# Nanobody substitutions against a bacterial 8-oxo-dGTP diphosphatase

The target is a bacterial 8-oxo-dGTP diphosphatase: MCADRTTIVVAALLCEQARLLICQRAPTGEFPNKWEFPGGKLEPGEDPQAALRRELFEELAILAEIGEEVWRTEHQYPGYPPVRLLFFAVRSYSGTVENRVFQQVRWTALPDLVSYDFLEADRPLVESLASGEMLLSECEKPQS

The starting nanobody, numbered sequentially rather than by an antibody scheme: EVQLVESGGGLVQAGGSLRLSCVASGIILEKSMLAWYRQPPGNERDWVATILKDLTLYADSVKGRFTVSRDNAKNTLYLQMNSLEPEDTATYYCWDVDREIWGQGTLVTVSS

Folding the sequences together gives this model.
Amino acid sequence: MCADRTTIVVAALLCEQARLLICQRAPTGEFPNKWEFPGGKLEPGEDPQAALRRELFEELAILAEIGEEVWRTEHQYPGYPPVRLLFFAVRSYSGTVENRVFQQVRWTALPDLVSYDFLEADRPLVESLASGEMLLSECEKPQS
Amino acid sequence: EVQLVESGGGLVQAGGSLRLSCVASGIILEKSMLAWYRQPPGNERDWVATILKDLTLYADSVKGRFTVSRDNAKNTLYLQMNSLEPEDTATYYCWDVDREIWGQGTLVTVSS
């Protein structure tokens, strides 16, 4: 009968000096040119934080210390299975961010996030971050 | 149950080479995110390299000199260290990232 399987996706809110890393999808394929946060689908049996460490390693060449889940939402794009998106703060990381898969990546000040054409599922989080309704302690660390 | 055992450390002259091994039991290394760390005398542990499947990442201080690899049949992780420098002197540890399990370490001493 109906087997409505929700896909679990994890994503990172990686912040430095009051700037959040955002990523642009390739100009071809699914959701071309849309902006998103780095992350991906869980593999079978994988816990969410382990999945996010793996995705950041694969996509950005960093070994990340994953913090708390700070946002979650459910969404269904037309023609796709439902997704549950789990967003985690990143406490720290080793390595230097290297774009391995995206069209581009940008360190973006929070108020400027609303200038980007984000995936629909990400927009409520983007608006909350840009307005200051949601605060990330990792973004509030003083610059050295 | 899960155990990581490093070996291959020793004394080597600057410019020399050494290969470290980390033998794992209780896990399948091919699917694990594994890292090498090192602790210089009197200092904190520093990240050296990470491997997941066929992807590798290195600290800037070791790029081009160190190579991490895996032998899945032996369930063993390797760290090949070339062009060794005195600042590479440290106890080297194997670490399973997601399980947070450390090995006991193997000492590498690089003399000038």

All structures and binding outcomes here are computational predictions, and none comes from an experiment.

## Step 1: Asp98Gly

The starting design is our first template, the best design so far against which each variant is compared. Its CDR3 residue Asp98 rests on target Ala50 and forms a salt bridge with target Arg53. Replacing it with glycine is predicted to impair binding severely.

Gly98 hardly reaches either residue. The nanobody's Glu100 takes over the salt bridge and several CDR2 contacts shift, but this apparently cannot make up for losing a polar partner for the arginine at position 98.

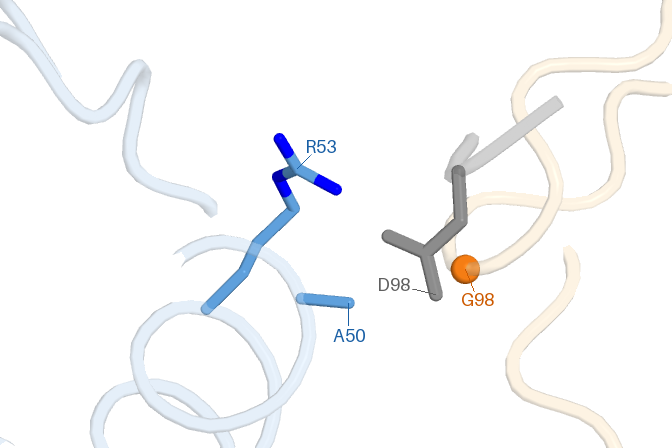
Asp98Gly beside target Ala50 and Arg53, with the old side chain in gray, the new one in orange and target residues in blue. Throughout, dashed lines are the polar contacts of just the one model drawn; the text counts only contacts that most of the models share.

## Step 2: Thr50Leu

Thr50, in CDR2, lies against target Phe57. With leucine here, the nanobody is expected to be a weaker binder.

Leu50 keeps Phe57 and also reaches target Leu63, so the contacts alone do not explain the loss. The larger side chain may fit this space less comfortably.

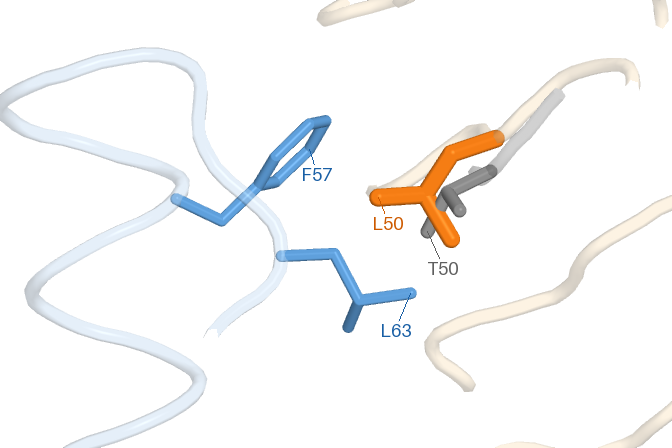
Thr50Leu with target Phe57 and Leu63.

## Step 3: Ile51Phe and Asp98Phe

Two phenylalanines go in, replacing CDR2 Ile51, which has no persistent target contact, and Asp98, the partner of target Ala50 and Arg53. The variant is predicted to bind far worse.

No reliable docking arrangement emerges. Losing the carboxylate beside the arginine is a plausible cause, though the substitutions are not separated here.

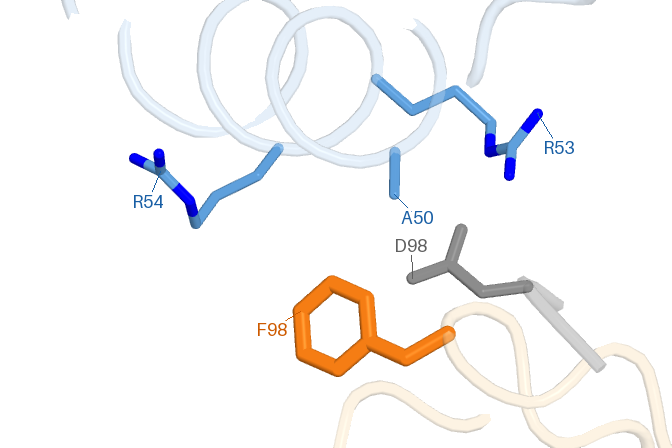
Asp98Phe near target Ala50, Arg53 and Arg54.

## Step 4: Leu55Tyr and Leu57Arg

Both CDR2 leucines touch target Phe57; Leu55 also meets Glu58, and Leu57 meets Ala61 and Ile62. Changing them to tyrosine and arginine is predicted to diminish binding sharply.

Tyr55 keeps the old contacts and adds target Arg100. Arg57 gives up Ile62 and forms a salt bridge with target Glu98, but also sits close to target Arg100. That repulsion may outweigh the new ion pair, although the tyrosine could share the blame.

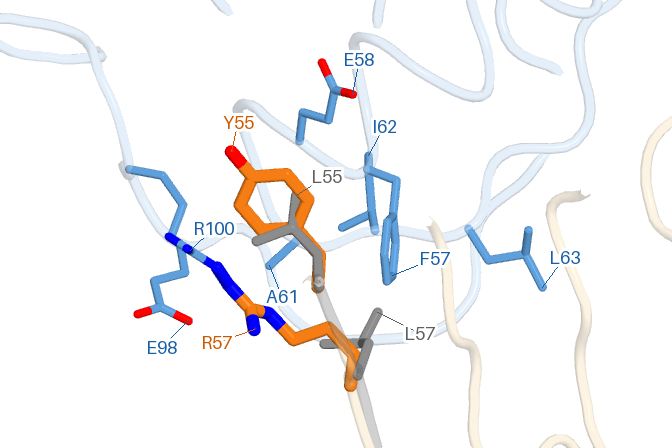
Leu55Tyr and Leu57Arg among target Phe57, Glu58, Ala61, Glu98 and Arg100.

## Step 5: Met33Asn and Thr56Ser

Met33 in CDR1 leans on target Phe57, while Thr56 in CDR2 only grazes Phe57 and Arg100. Asparagine and serine in their places are predicted to be strongly deleterious.

The model cannot place this variant with confidence. Trading a flexible hydrophobic side chain for a short amide beside an aromatic ring looks the likelier problem, but neither substitution is tested alone.

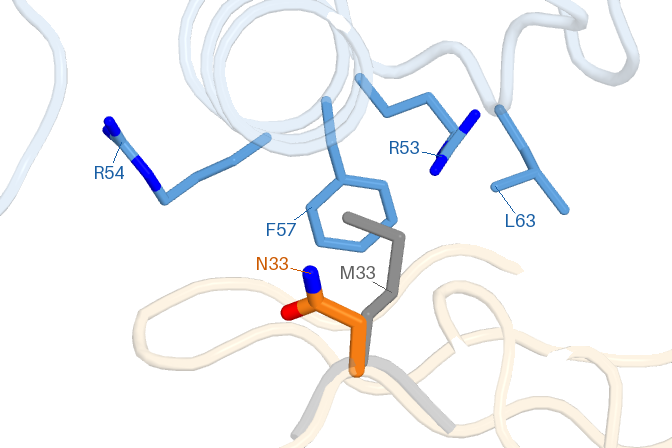
Met33Asn, overlaid on the template's pose, near target Arg53, Arg54, Phe57 and Leu63.

## Step 6: Leu57Tyr

Now only Leu57 changes, in its site against target Phe57, Ala61 and Ile62. Tyrosine is predicted to improve binding, and this variant becomes the template.

Tyr57 retains Phe57 and Ala61, loses Ile62, and both lies against and hydrogen-bonds to target Arg100. An uncharged hydrogen-bonding partner probably suits that arginine better than a second positive charge does.

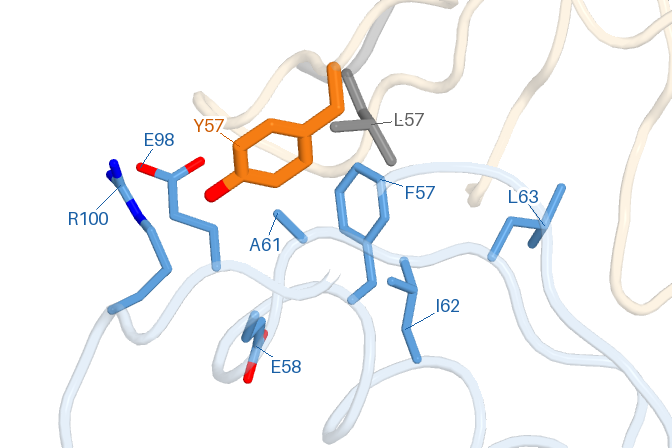
Leu57Tyr with target Phe57, Ala61, Ile62 and Arg100.

## Step 7: Leu55Ile and Thr56Leu

Leu55, against target Phe57 and Glu58, becomes isoleucine, and Thr56, which just brushes Phe57, becomes leucine. Together they are predicted to impair binding.

Ile55 touches the same residues as before, and Leu56 finds no lasting partner. The contacts explain little; moving the β-branch from position 56 to 55 might disturb the loop.

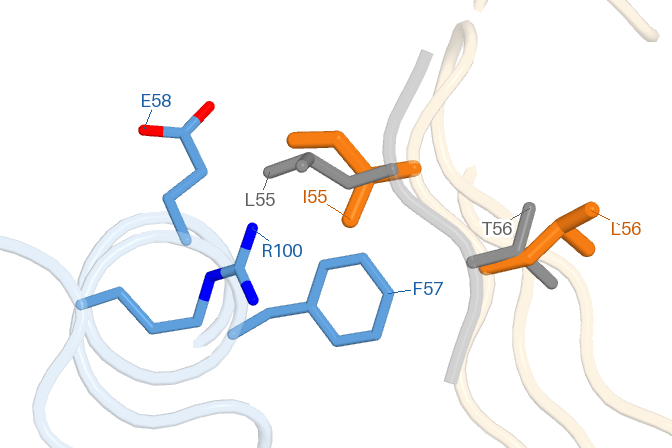
Leu55Ile and Thr56Leu near target Phe57, Glu58 and Arg100.

## Step 8: Lys53Arg and Val97Pro

The nanobody's Lys53, in CDR2, forms a salt bridge with target Glu43, and its Val97, in CDR3, rests on target Leu63. Arginine and proline here are predicted to boost binding, so both enter the template.

The new arginine bridges to both Glu43 and Glu58, despite coming close to the target's positive Arg54. Pro97 keeps Leu63 and adds contact with the target's own Arg53. The broad guanidinium group and the stiffer CDR3 could each help, and the credit cannot be divided.

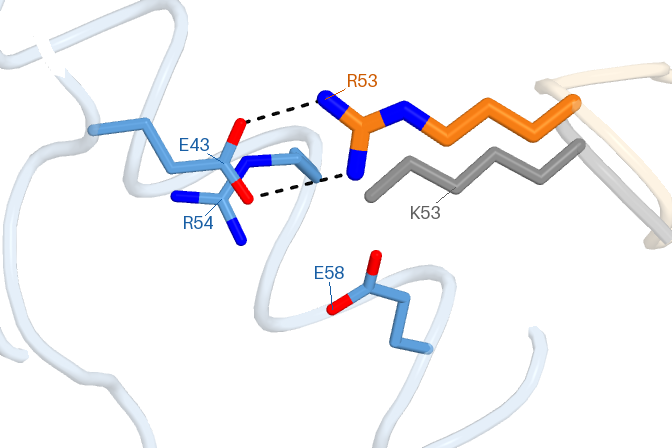
Lys53Arg with target Glu43, Arg54 and Glu58.

## Step 9: Asp98Tyr

In the updated template, Asp98 still sits on target Ala50 and pairs with target Arg53. The tyrosine variant is expected to be a much weaker binder.

Its position on the target is left uncertain. This time the substitution stands alone, suggesting that a bulky ring, even one bearing a hydroxyl, cannot replace the compact polar group.

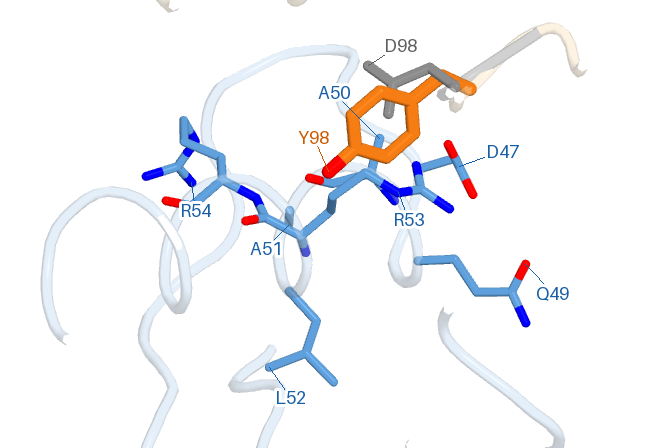
Asp98Tyr, overlaid on the template's pose, near target Ala50, Arg53 and Arg54.

## Step 10: Tyr57Ala

Tyr57 touches target Phe57, Ala61 and Arg100 and hydrogen-bonds to the last of these. Cut back to alanine, the design is predicted to bind better, and it takes over as the template.

A methyl group is enough to keep Phe57 and Ala61. Target Arg100 now hydrogen-bonds to the backbone of the nanobody's Thr56, perhaps because removing the ring lets it approach. Both tyrosine and alanine thus leave this arginine with a hydrogen bond, which may matter more than side-chain size.

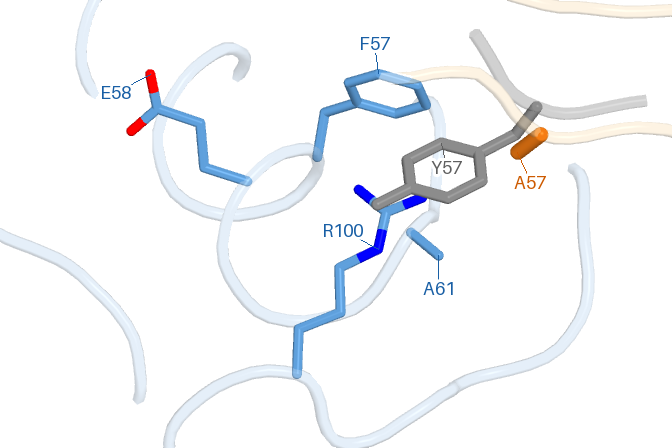
Tyr57Ala with target Phe57, Glu58, Ala61 and Arg100.

## Step 11: Leu52Ile and Pro97Gln

CDR2 Leu52 lies on target Arg54 and Phe57, and Pro97 on target Arg53 and Leu63. Exchanging them for isoleucine and glutamine is predicted to be highly deleterious.

There is no trustworthy pose to inspect. Branching nearer the backbone at 52 could spoil the fit, or polar glutamine could be a poor neighbor for Leu63.

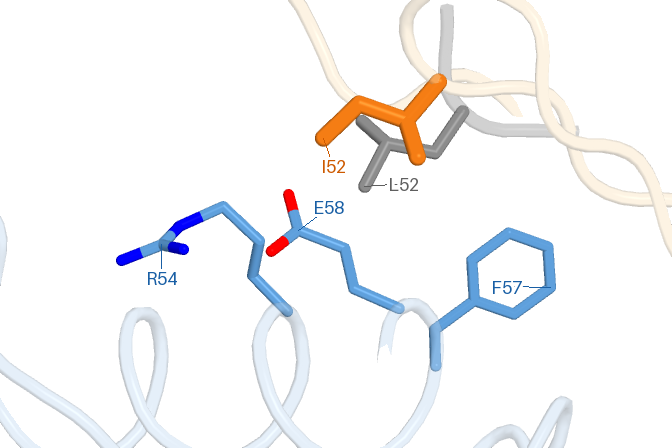
Leu52Ile near target Arg54, Phe57 and Glu58.

## Step 12: Leu55Ile and Asp98Ser

Isoleucine again replaces Leu55 at target Phe57 and Glu58, this time with serine replacing Asp98 at target Ala50 and Arg53. Predicted binding is greatly diminished.

Ile55 trades Glu58 for target Arg100, and Ser98 scarcely reaches the aspartate's former partners. Pro97 gains a backbone hydrogen bond to target Arg53 but leaves Leu63, while Met33 and Leu52 also shift their contacts. Serine is probably too short to hold the arginine, though isoleucine may contribute.

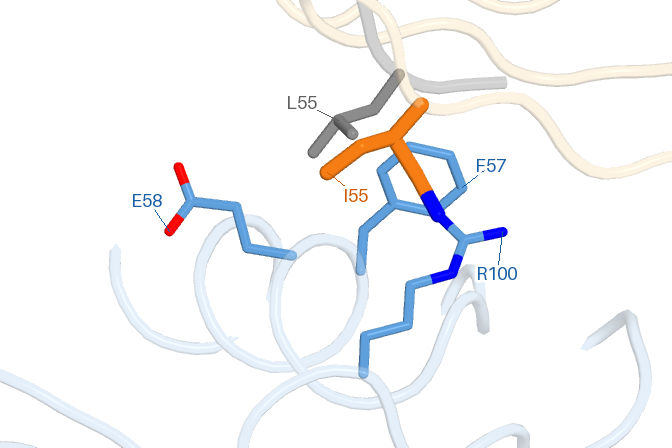
Leu55Ile with target Phe57, Glu58 and Arg100.

## Step 13: Ile51Phe and Thr56Val

Ile51 makes only glancing contact with target Phe57, and Thr56 engages target Arg100 through its backbone. Phenylalanine and valine here are predicted to be roughly neutral, and the template stays.

Phe51 remains marginal to the interface, and Val56 preserves the hydrogen bond, which needs no side-chain hydroxyl. Tolerance of Phe51 here points toward Asp98Phe as the main trouble in step 3.

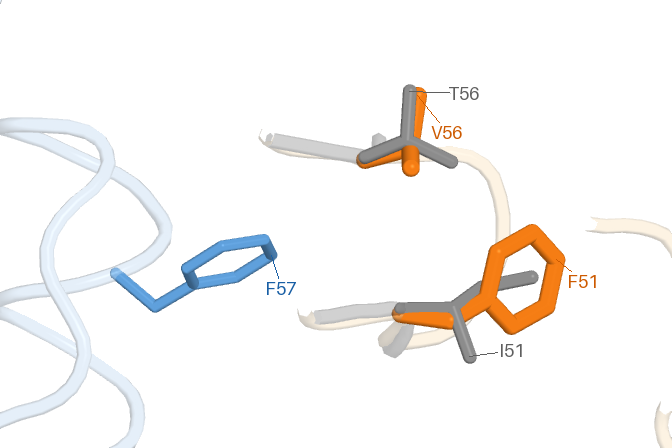
Ile51Phe and Thr56Val near target Phe57.

## Step 14: Ile51Tyr and Asp98Trp

Ile51, at the fringe of target Phe57, becomes tyrosine, and Asp98, against target Ala50 and Arg53, becomes tryptophan. This pair is predicted to impair binding heavily.

Tyr51 adds no contact. Trp98 still covers Ala50 but no longer engages the arginine, the likely cause given the earlier substitutions at 98.

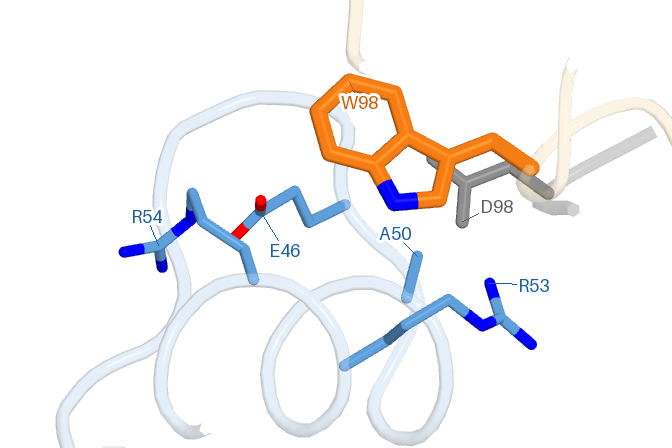
Asp98Trp near target Glu46, Ala50, Arg53 and Arg54.

## Step 15: Ile51Thr and Leu55Val

Threonine replaces the peripheral Ile51, and valine replaces Leu55 on target Phe57 and Glu58. The result is expected to be a weaker binder.

Thr51 still only skims Phe57. Val55 keeps that ring but loses Glu58, and the nanobody's Thr56 loses its backbone hydrogen bond to target Arg100. A β-branched residue at 55 may unsettle the loop, as the isoleucine variants also suggest, but it is never tested alone.

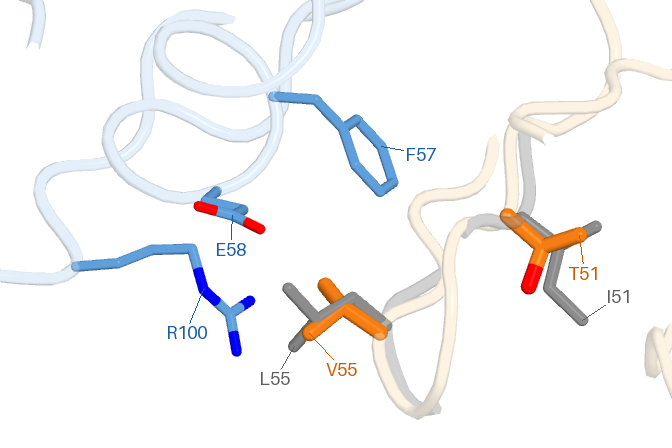
Ile51Thr and Leu55Val near target Phe57, Glu58 and Arg100.

## Step 16: Lys31Thr

Lys31 in CDR1 has no regular contact with the target. Threonine is predicted to leave binding essentially unchanged and is not carried forward.

Thr31 also stays clear of the interface, which probably explains the indifference. Elsewhere, Leu55 picks up contact with target Arg100 without evident benefit.

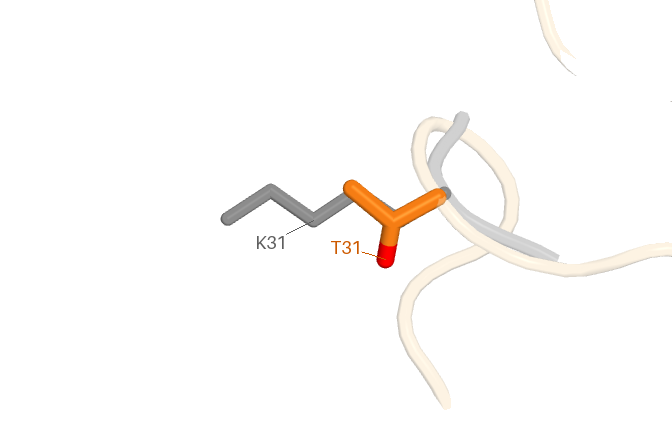
Lys31Thr, with no target residue near enough to be drawn.

## Step 17: Leu55Lys and Asp98Asn

Lysine takes the place of Leu55 on target Phe57 and Glu58, and asparagine that of Asp98 on target Ala50 and Arg53. The variant is predicted to bind about as well as the template, which is retained.

Lys55 keeps only Glu58. Asn98 stays on Ala50 and hydrogen-bonds to the arginine, suggesting that an aspartate-sized acceptor can serve without the charge. One substitution could, however, be offsetting the other.

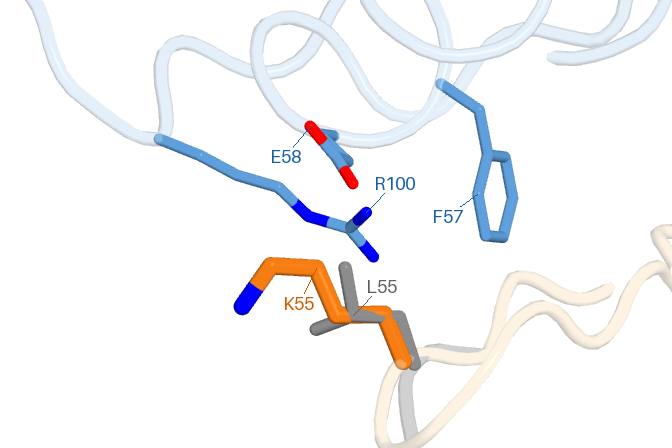
Leu55Lys with target Phe57, Glu58 and Arg100.

## Step 18: Leu52Met

Leu52 sits against target Arg54 and Phe57. Methionine is predicted to be about neutral, so leucine remains.

Met52 preserves both contacts and extends to target Glu58. Its flexible hydrophobic chain seems to fill the same role, with no apparent gain from the extra reach.

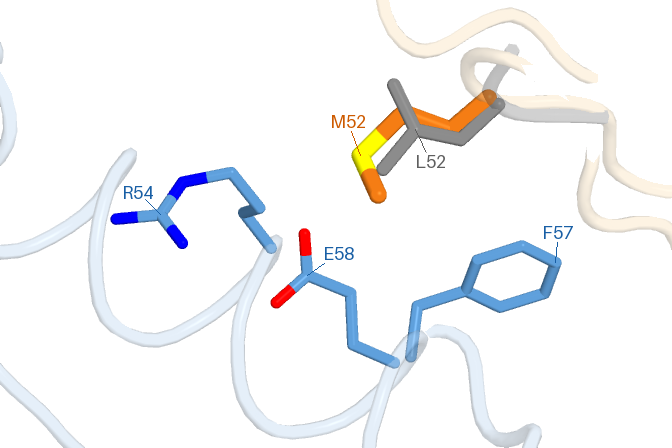
Leu52Met with target Arg54, Phe57 and Glu58.

## What this target wants from a binder

The best design is the template from step 10, carrying Lys53Arg, Leu57Ala and Val97Pro. It has a confidently modelled interface and is predicted to bind far better than the starting nanobody.

Its sequence: EVQLVESGGGLVQAGGSLRLSCVASGIILEKSMLAWYRQPPGNERDWVATILRDLTAYADSVKGRFTVSRDNAKNTLYLQMNSLEPEDTATYYCWDPDREIWGQGTLVTVSS

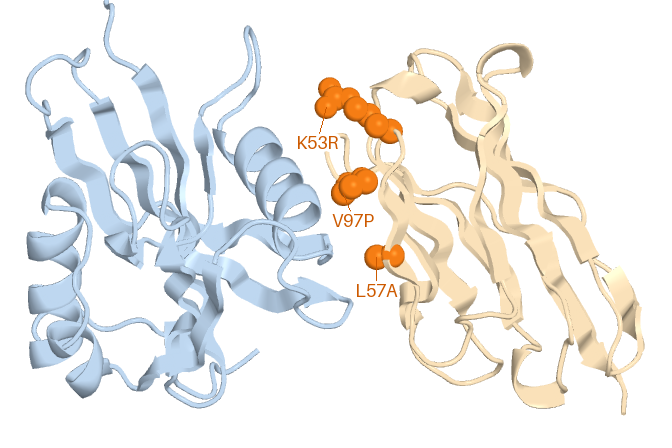
The final complex, with the target in pale blue, the nanobody in pale orange and side chains that differ from the start as orange spheres.

The predictions favor a close-fitting, largely nonpolar surround for Phe57 on the target's helix, supplied by the nanobody's Met33, Thr50, Leu52, Leu55 and Ala57. Position 50 prefers threonine to leucine, and 52 accepts leucine or methionine. Beside this patch, Pro97 and framework Tyr37 cover target Leu63, and framework Trp47 lies on target Ser94 and Gly95; the framework positions are untested.

Around that core, the predictions favor well-placed polar partners. The clearest is a compact acceptor at nanobody position 98 for target Arg53: aspartate, or possibly asparagine. Arginine at nanobody position 53, introduced together with Pro97, spans target Glu43 and Glu58. Alanine at 57 appears to leave room for target Arg100 to reach the backbone at 56. Positions 31 and 51 contribute little direct contact.

The predictions argue most firmly against glycine or an aromatic ring at nanobody position 98. On evidence from paired substitutions only, they also discourage serine at 98, β-branching at 52 or 55, a polar amide at 33 or 97, and a positive charge at 57 beside target Arg100. Extra contacts alone are a poor guide here: Leu50 and Met52 both touch more of the target without improving predicted binding.